Student: The target is a DRTGG domain-containing protein from Candidatus Aerophobetes.

Target sequence: MNLAKIKEILKADLIVGSSLEREIKMICACDLMSDVLSCVQTRFSSLLLTNLIHPQTVRTAEIAEIPAICFMRGKEPQDLTMDLAKKNDIVLLSTSFSLYEASGRLYEEGLPGCSEYREAK

Starting minibinder: SKAREAEANRMFLMLLTHIKQRFERAGQQAIAADLRAVIEGFRGVKQGMRRVRAVIKKHEGQISPNQRNLFEASKEISEEMQ

Co-folded model of the target and the binder:
């Protein structure tokens, strides 16, 4: 499923980036960066759903090779965070949904979580 | 605090593990092996960063500025997430 479809499902706003054709194979929904690092497998393209709008969220995504982040409950990051995402080709979205609602909508569409992910179907 | 330091140590190790894997995928196995040794002998963020900087110096010219920045980001993330 590509980011353009995910943006539609989440009724999300595009904050940073233009690579909406990028495919996402699994969802990581976490509000703790150590859990994000445990969950994400770098060989698989992941979308991070989070309330963590701090610039370090984007720096962590860079290290873990996470291509996209969607912020919850209409949160928008600071300019520094947007600049870091742009520099590192990380797409930023924002949805009005809560973490559970966003996770539930994507799970119903067939996107797996990190523990249930399987290679190419 | 003790709990805060333990969390910083855990975060740093996880970040460093991801960076090691990036070097492995890039075919830079000698650097990845040196980073594995840092992880296995880890005793704290300060000691870990000293050893990471030694790895960077040893492999100077084979580590890009962007790759070097990942290591400093790992230290900053670990310290700020405390």
């Amino acid at each position: 499923m590509n980011l353009a479809k995910i943006k539609e499902i989440l009724k999300a706003d595009l904050i940073v980036g233009s690579s909406l054709e990028r495919e996402i194979k699994m969802i990581c929904a976490c509000d703790l960066m150590s859990d994000v690092l445990s969950c994400v497998q770098t060989r698989f393209s992941s979308l991070l759903l989070t309330n963590l709008i701090h610039p370090q969220t984007v720096r962590t995504a860079e290290i873990a090779e996470i291509p996209a982040i969607c912020f919850m409950r209409g949160k928008e990051p600071q300019d520094l965070t947007m600049d870091l995402a742009k520099k590192n080709d990380i797409v930023l979205l924002s949805t009005s949904f809560s973490l559970y609602e966003a996770s539930g909508r994507l799970y119903e569409e067939g996107l797996p979580g990190c523990s249930e992910y399987r290679e190419a179907k | 605090s003790k709990a805060r330091e333990a969390e910083a140590n855990r975060m740093f190790l996880m970040l460093l593990t991801h960076i090691k894997q990036r070097f492995e995928r890039a075919g830079q196995q000698a650097i990845a092996a040196d980073l594995r040794a840092v992880i296995e002998g880890f005793r704290g963020v300060k000691q870990g960063m000293r050893r990471v900087r030694a790895v960077i110096k040893k492999h100077e010219g084979q580590i890009s500025p962007n790759q070097r920045n990942l290591f400093e980001a790992s230290k900053e993330i670990s310290e700020e997430m405390q």

Tutor: Every structure and binding outcome here is a computed prediction, not a measurement.

Student: The first trial combines S74D, E76W and I77S in the binder's helix 4. What happens?

Tutor: The predicted effect is negative, so the start remains the parent sequence. The binder shifts, and Asp74 forms a salt bridge with target Arg59. However, position 76 loses its own bridge to Arg59, and Ser77 gives up isoleucine's packing against target Gln56 and Arg59. No single mutation can be blamed.

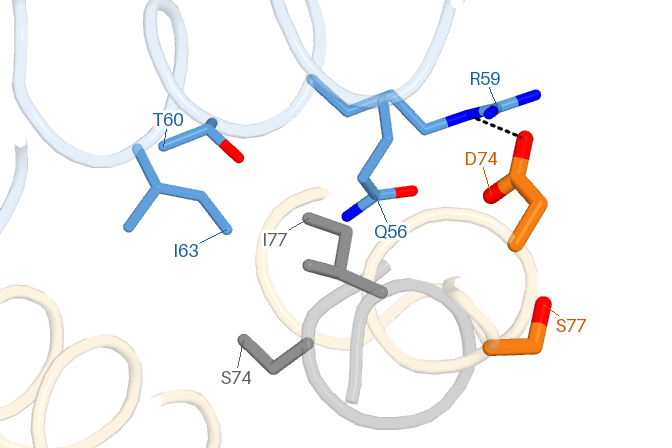
I77S and S74D near target Gln56 and Arg59, with old side chains gray, new ones orange and target residues blue. The close-ups each come from a single predicted structure, whose polar contacts are dashed; the text follows the consensus of the predictions, so the two can differ.

Student: What about E80D, further along that helix?

Tutor: Predicted binding is about the same, and the mutation is not kept. The shorter aspartate stops resting against target Gln56 but still hydrogen-bonds to it, which may suffice.

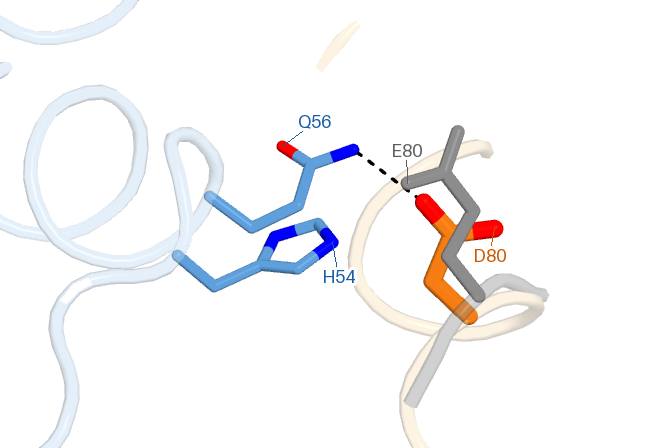
E80D beside target His54 and Gln56.

Student: And A73K, also in helix 4?

Tutor: The predicted effect is neutral, so Ala73 stays. Alanine only grazes target Ile63, whereas lysine lies against target Glu62 and pairs with its charge. Binder Leu70 and Met81 lose contacts, perhaps cancelling the benefit.

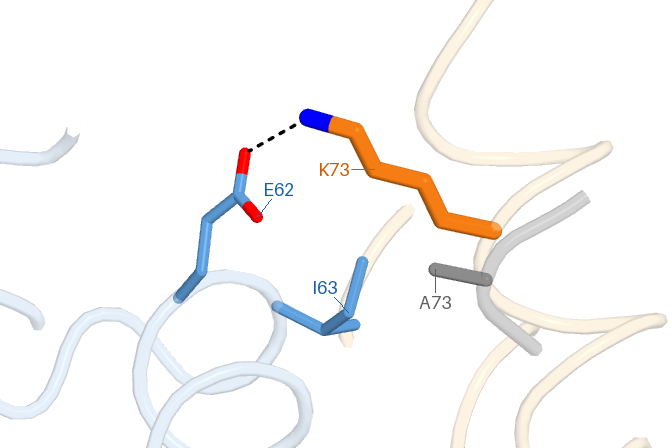
A73K near target Glu62 and Ile63.

Student: How does H18N fare in helix 1?

Tutor: It makes little predicted difference and is set aside. Histidine hydrogen-bonds to the backbone of target Leu37 and sits against Leu37 and Ala64. Asparagine instead bonds to target Arg43 and touches Ile63, apparently an even trade.

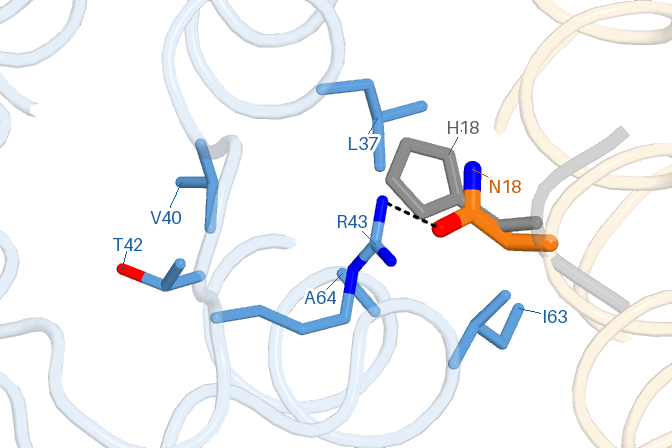
H18N among target Leu37, Arg43, Ile63 and Ala64.

Student: Suppose L15W and I19L in helix 1 join S74W in helix 4?

Tutor: That gives a large predicted loss, and none is kept. In the parent sequence, all three positions touch target Ile63, Ser74 only faintly, and Leu15 also meets target Leu37. The variant cannot be placed reliably. Two bulky tryptophans may crowd this hydrophobic patch, though the trial isolates neither.

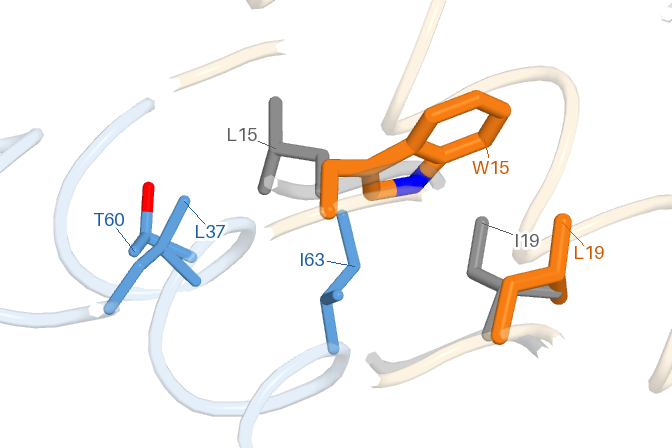
L15W and I19L near target Leu37 and Ile63.

Student: What does L70E do in helix 4?

Tutor: Its predicted effect is strongly negative, so Leu70 stays. Leucine rests against target Glu62, and the variant has no dependable binding arrangement. Putting one carboxylate beside another plausibly causes repulsion.

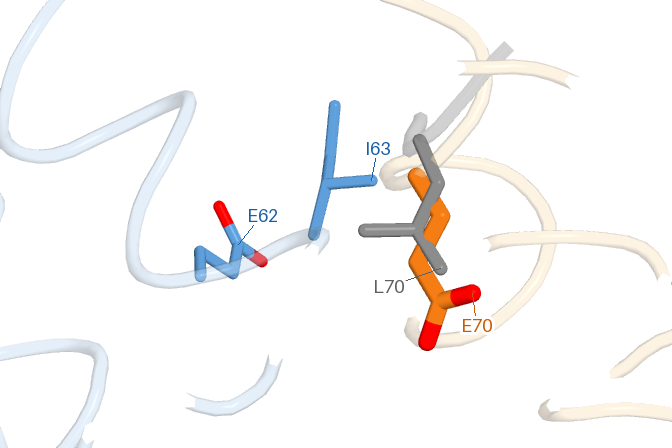
L70E laid onto the parent sequence's pose, beside target Glu62 and Ile63.

Student: And I77T, in the same helix?

Tutor: A predicted loss, so it is dropped. Isoleucine lies against both Gln56 and Arg59 of the target, while threonine reaches only Gln56. The smaller, more polar side chain probably covers less of their carbon-rich stems.

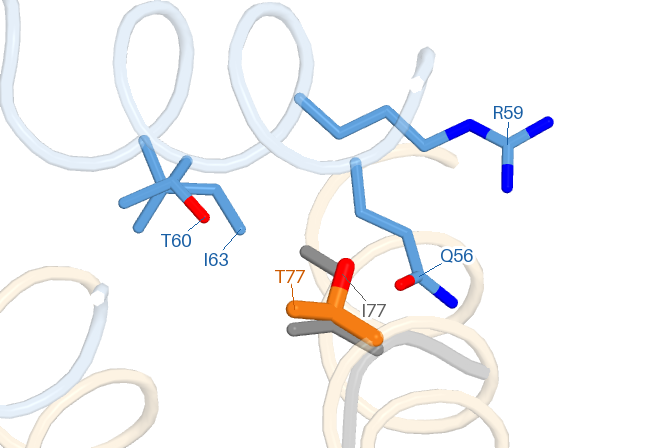
I77T beside target Gln56 and Arg59.

Student: Back in helix 1, what comes of R25N?

Tutor: Predicted binding holds level, and the parent sequence stands. Asparagine preserves the hydrogen bond to target Thr42 but loses arginine's salt bridge with Glu65, while binder His18 picks up target Val40. That bridge seems dispensable here.

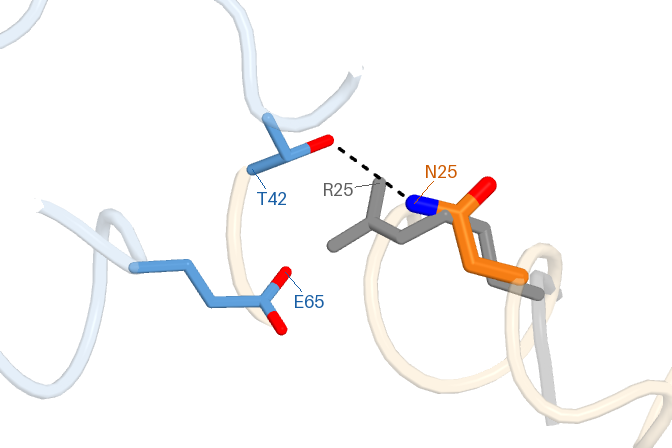
R25N with target Thr42 and Glu65.

Student: How about E7T, early in that helix?

Tutor: There is no appreciable predicted change, so Glu7 remains. Glutamate only brushes target Ser34 and threonine makes no lasting contact, so little seems at stake.

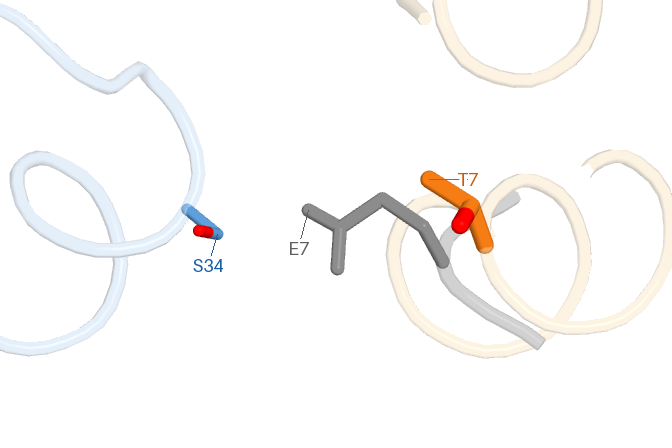
E7T near target Ser34.

Student: What happens with I77K in helix 4?

Tutor: A large predicted loss rules it out. The model finds no trustworthy placement, but lysine would bring a positive charge to where isoleucine meets target Gln56 and the positive Arg59. Together with the threonine result, this suggests a preference for a nonpolar side chain.

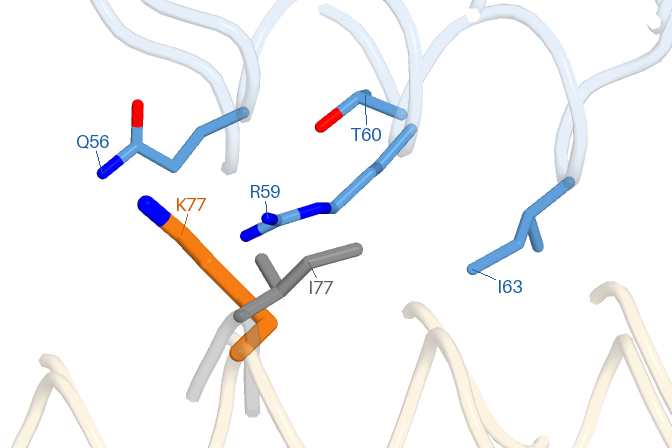
I77K near target Gln56 and Arg59.

Student: And E72D, in that helix too?

Tutor: This brings a predicted gain, and Asp72 enters the parent sequence. Neither acid makes sustained contact with the target, so the cause is unclear. Elsewhere, binder Arg10 gains a salt bridge with target Asp35, and binder Arg22 a hydrogen bond to the backbone of target Ile63, while binder Met14, Ile19 and Met81 each lose some packing. A subtle repositioning may be involved.

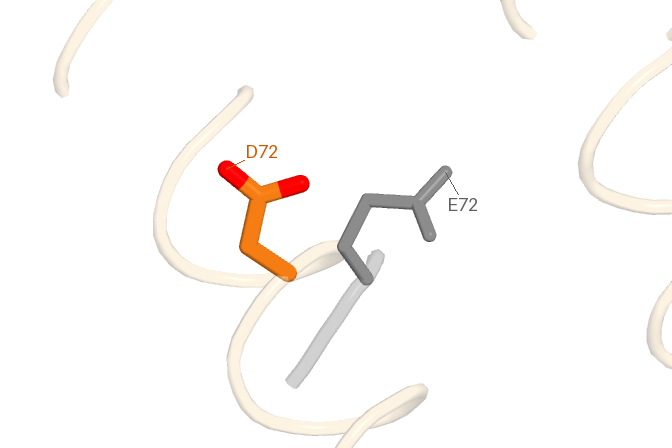
E72D, with no target residue close enough to be drawn.

Student: What about E76A, one helical turn along?

Tutor: The predicted effect is strongly positive, and Ala76 is carried forward. Glutamate's salt bridge with target Arg59 disappears. Alanine instead nestles against that arginine, and a backbone hydrogen bond forms with target Gln56. A small side chain may let the helix settle closer, which could be worth more than an exposed charge pair.

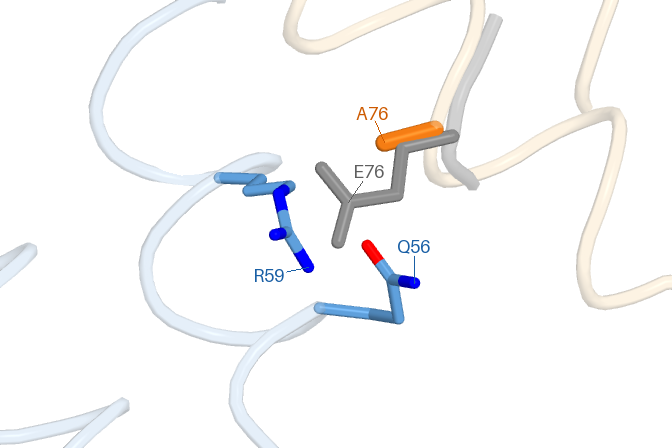
E76A beside target Gln56 and Arg59.

Student: With that parent sequence, how does L70F do?

Tutor: It suffers a large predicted loss and is discarded. Leu70 now touches both Glu62 and Ile63 of the target, whereas phenylalanine retains only Glu62. Binder Ala76 also loses its hydrogen bond. Being hydrophobic is apparently not enough, and the rigid ring may fit less well than leucine's branched tip.

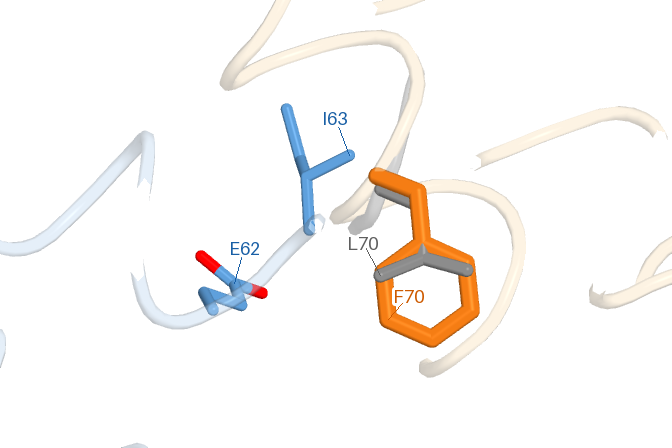
L70F beside target Glu62 and Ile63.

Student: What if E7L and H18Y in helix 1 accompany A73L in helix 4?

Tutor: The predicted effect is sharply negative, leaving the parent sequence unchanged. There, Glu7 now hydrogen-bonds to target Ser34, His18 bonds to the backbone of target Leu37, and Ala73 tucks against target Arg59 and Ile63. The variant has no reliable docking position. Lost hydrogen bonds or added bulk could be responsible, but the contributions cannot be separated.

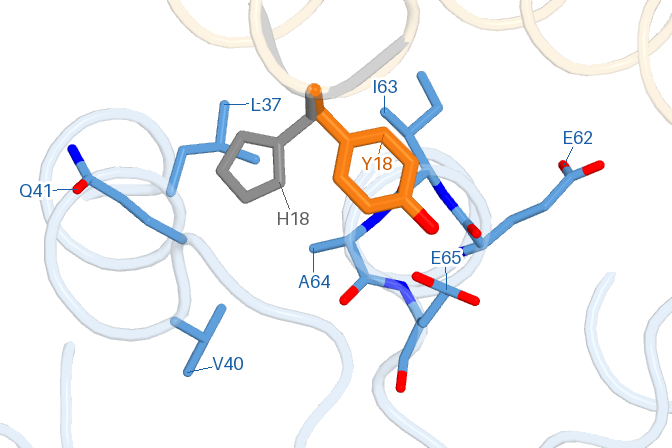
H18Y laid onto the parent sequence's pose, near target Leu37, Val40 and Ala64.

Student: And R22L in helix 1, with N69G and I77D in helix 4?

Tutor: These are rejected with a large predicted loss, and where the variant sits is uncertain. Leucine cannot reproduce Arg22's hydrogen bonds to the target backbone at Glu62 and Ile63, or its salt bridge with Glu65. Asn69 scarcely meets the target, but glycine may loosen its helix, and aspartate puts a charge in place of the nonpolar Ile77. Any of these might contribute.

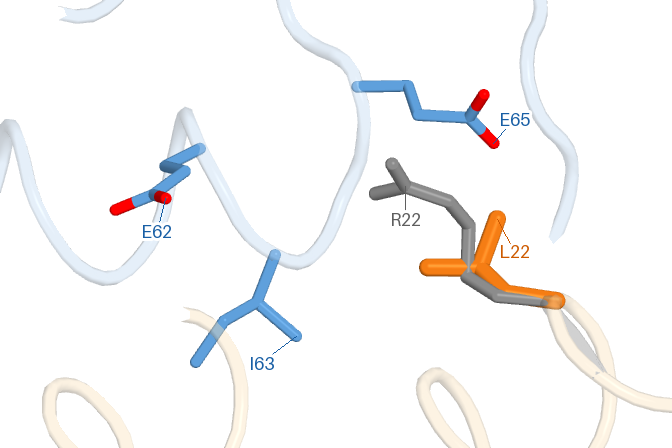
R22L laid onto the parent sequence's pose, near target Glu62, Ile63 and Glu65.

Student: How do M14L in helix 1 and N66K and E80D in helix 4 fare together?

Tutor: They yield a predicted gain, and all three are kept. Met14 lies against target Leu37 and Ser38, while Leu14 covers Leu37 and Ser34. Position 66 has no persistent contact either way. Asp80 still touches target Gln56 but lacks glutamate's hydrogen bonds to it and to target His54, and binder Ala76 loses its bond too. Leucine may fit better, but these contacts do not clearly explain the result.

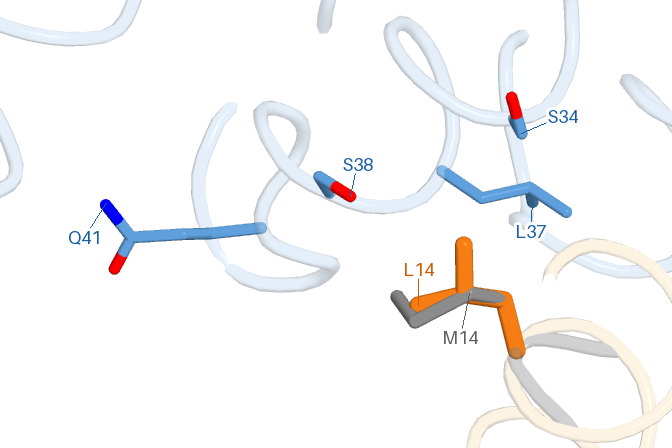
M14L near target Ser34, Leu37 and Ser38.

Student: Which design comes out best overall?

Tutor: The one carrying M14L, N66K, E72D, E76A and E80D, with a large predicted gain over the start and a confidently modelled interface.

Final sequence: SKAREAEANRMFLLLLTHIKQRFERAGQQAIAADLRAVIEGFRGVKQGMRRVRAVIKKHEGQISPKQRNLFDASKAISEDMQ

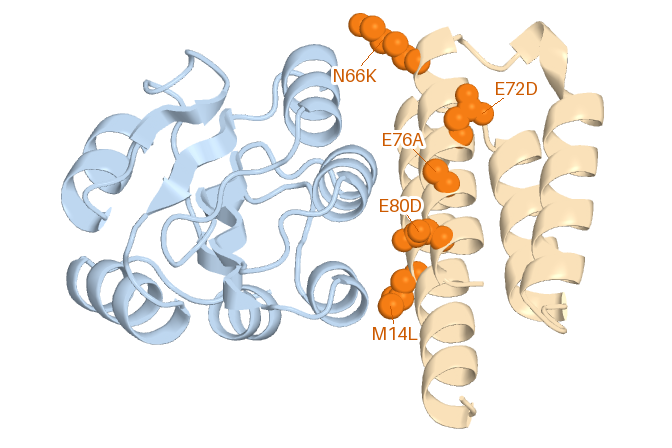
The final complex, with the target pale blue, the binder pale orange and side chains that differ from the start as orange spheres.

Student: So what does this target want from a binder?

Tutor: The predictions favor a hydrophobic center with polar edges. In helix 1, Met11, Leu14 and Leu15 gather around target Leu37. Flanking them, binder Arg10 pairs with target Asp35, and binder Arg22 with target Glu65 and the nearby backbone. Binder positions 18 and 25 supply hydrogen bonds, and each tolerates asparagine in the starting design.

In helix 4, the predictions favor leucine at 70 against target Glu62 and Ile63, a small alanine at 76 against target Arg59, and isoleucine at 77 against target Gln56 and Arg59. They disfavor an acid or aromatic ring at 70, polar or charged residues at 77 and, less certainly, several bulky additions around target Ile63. Close fit appears to matter more than simply adding salt bridges.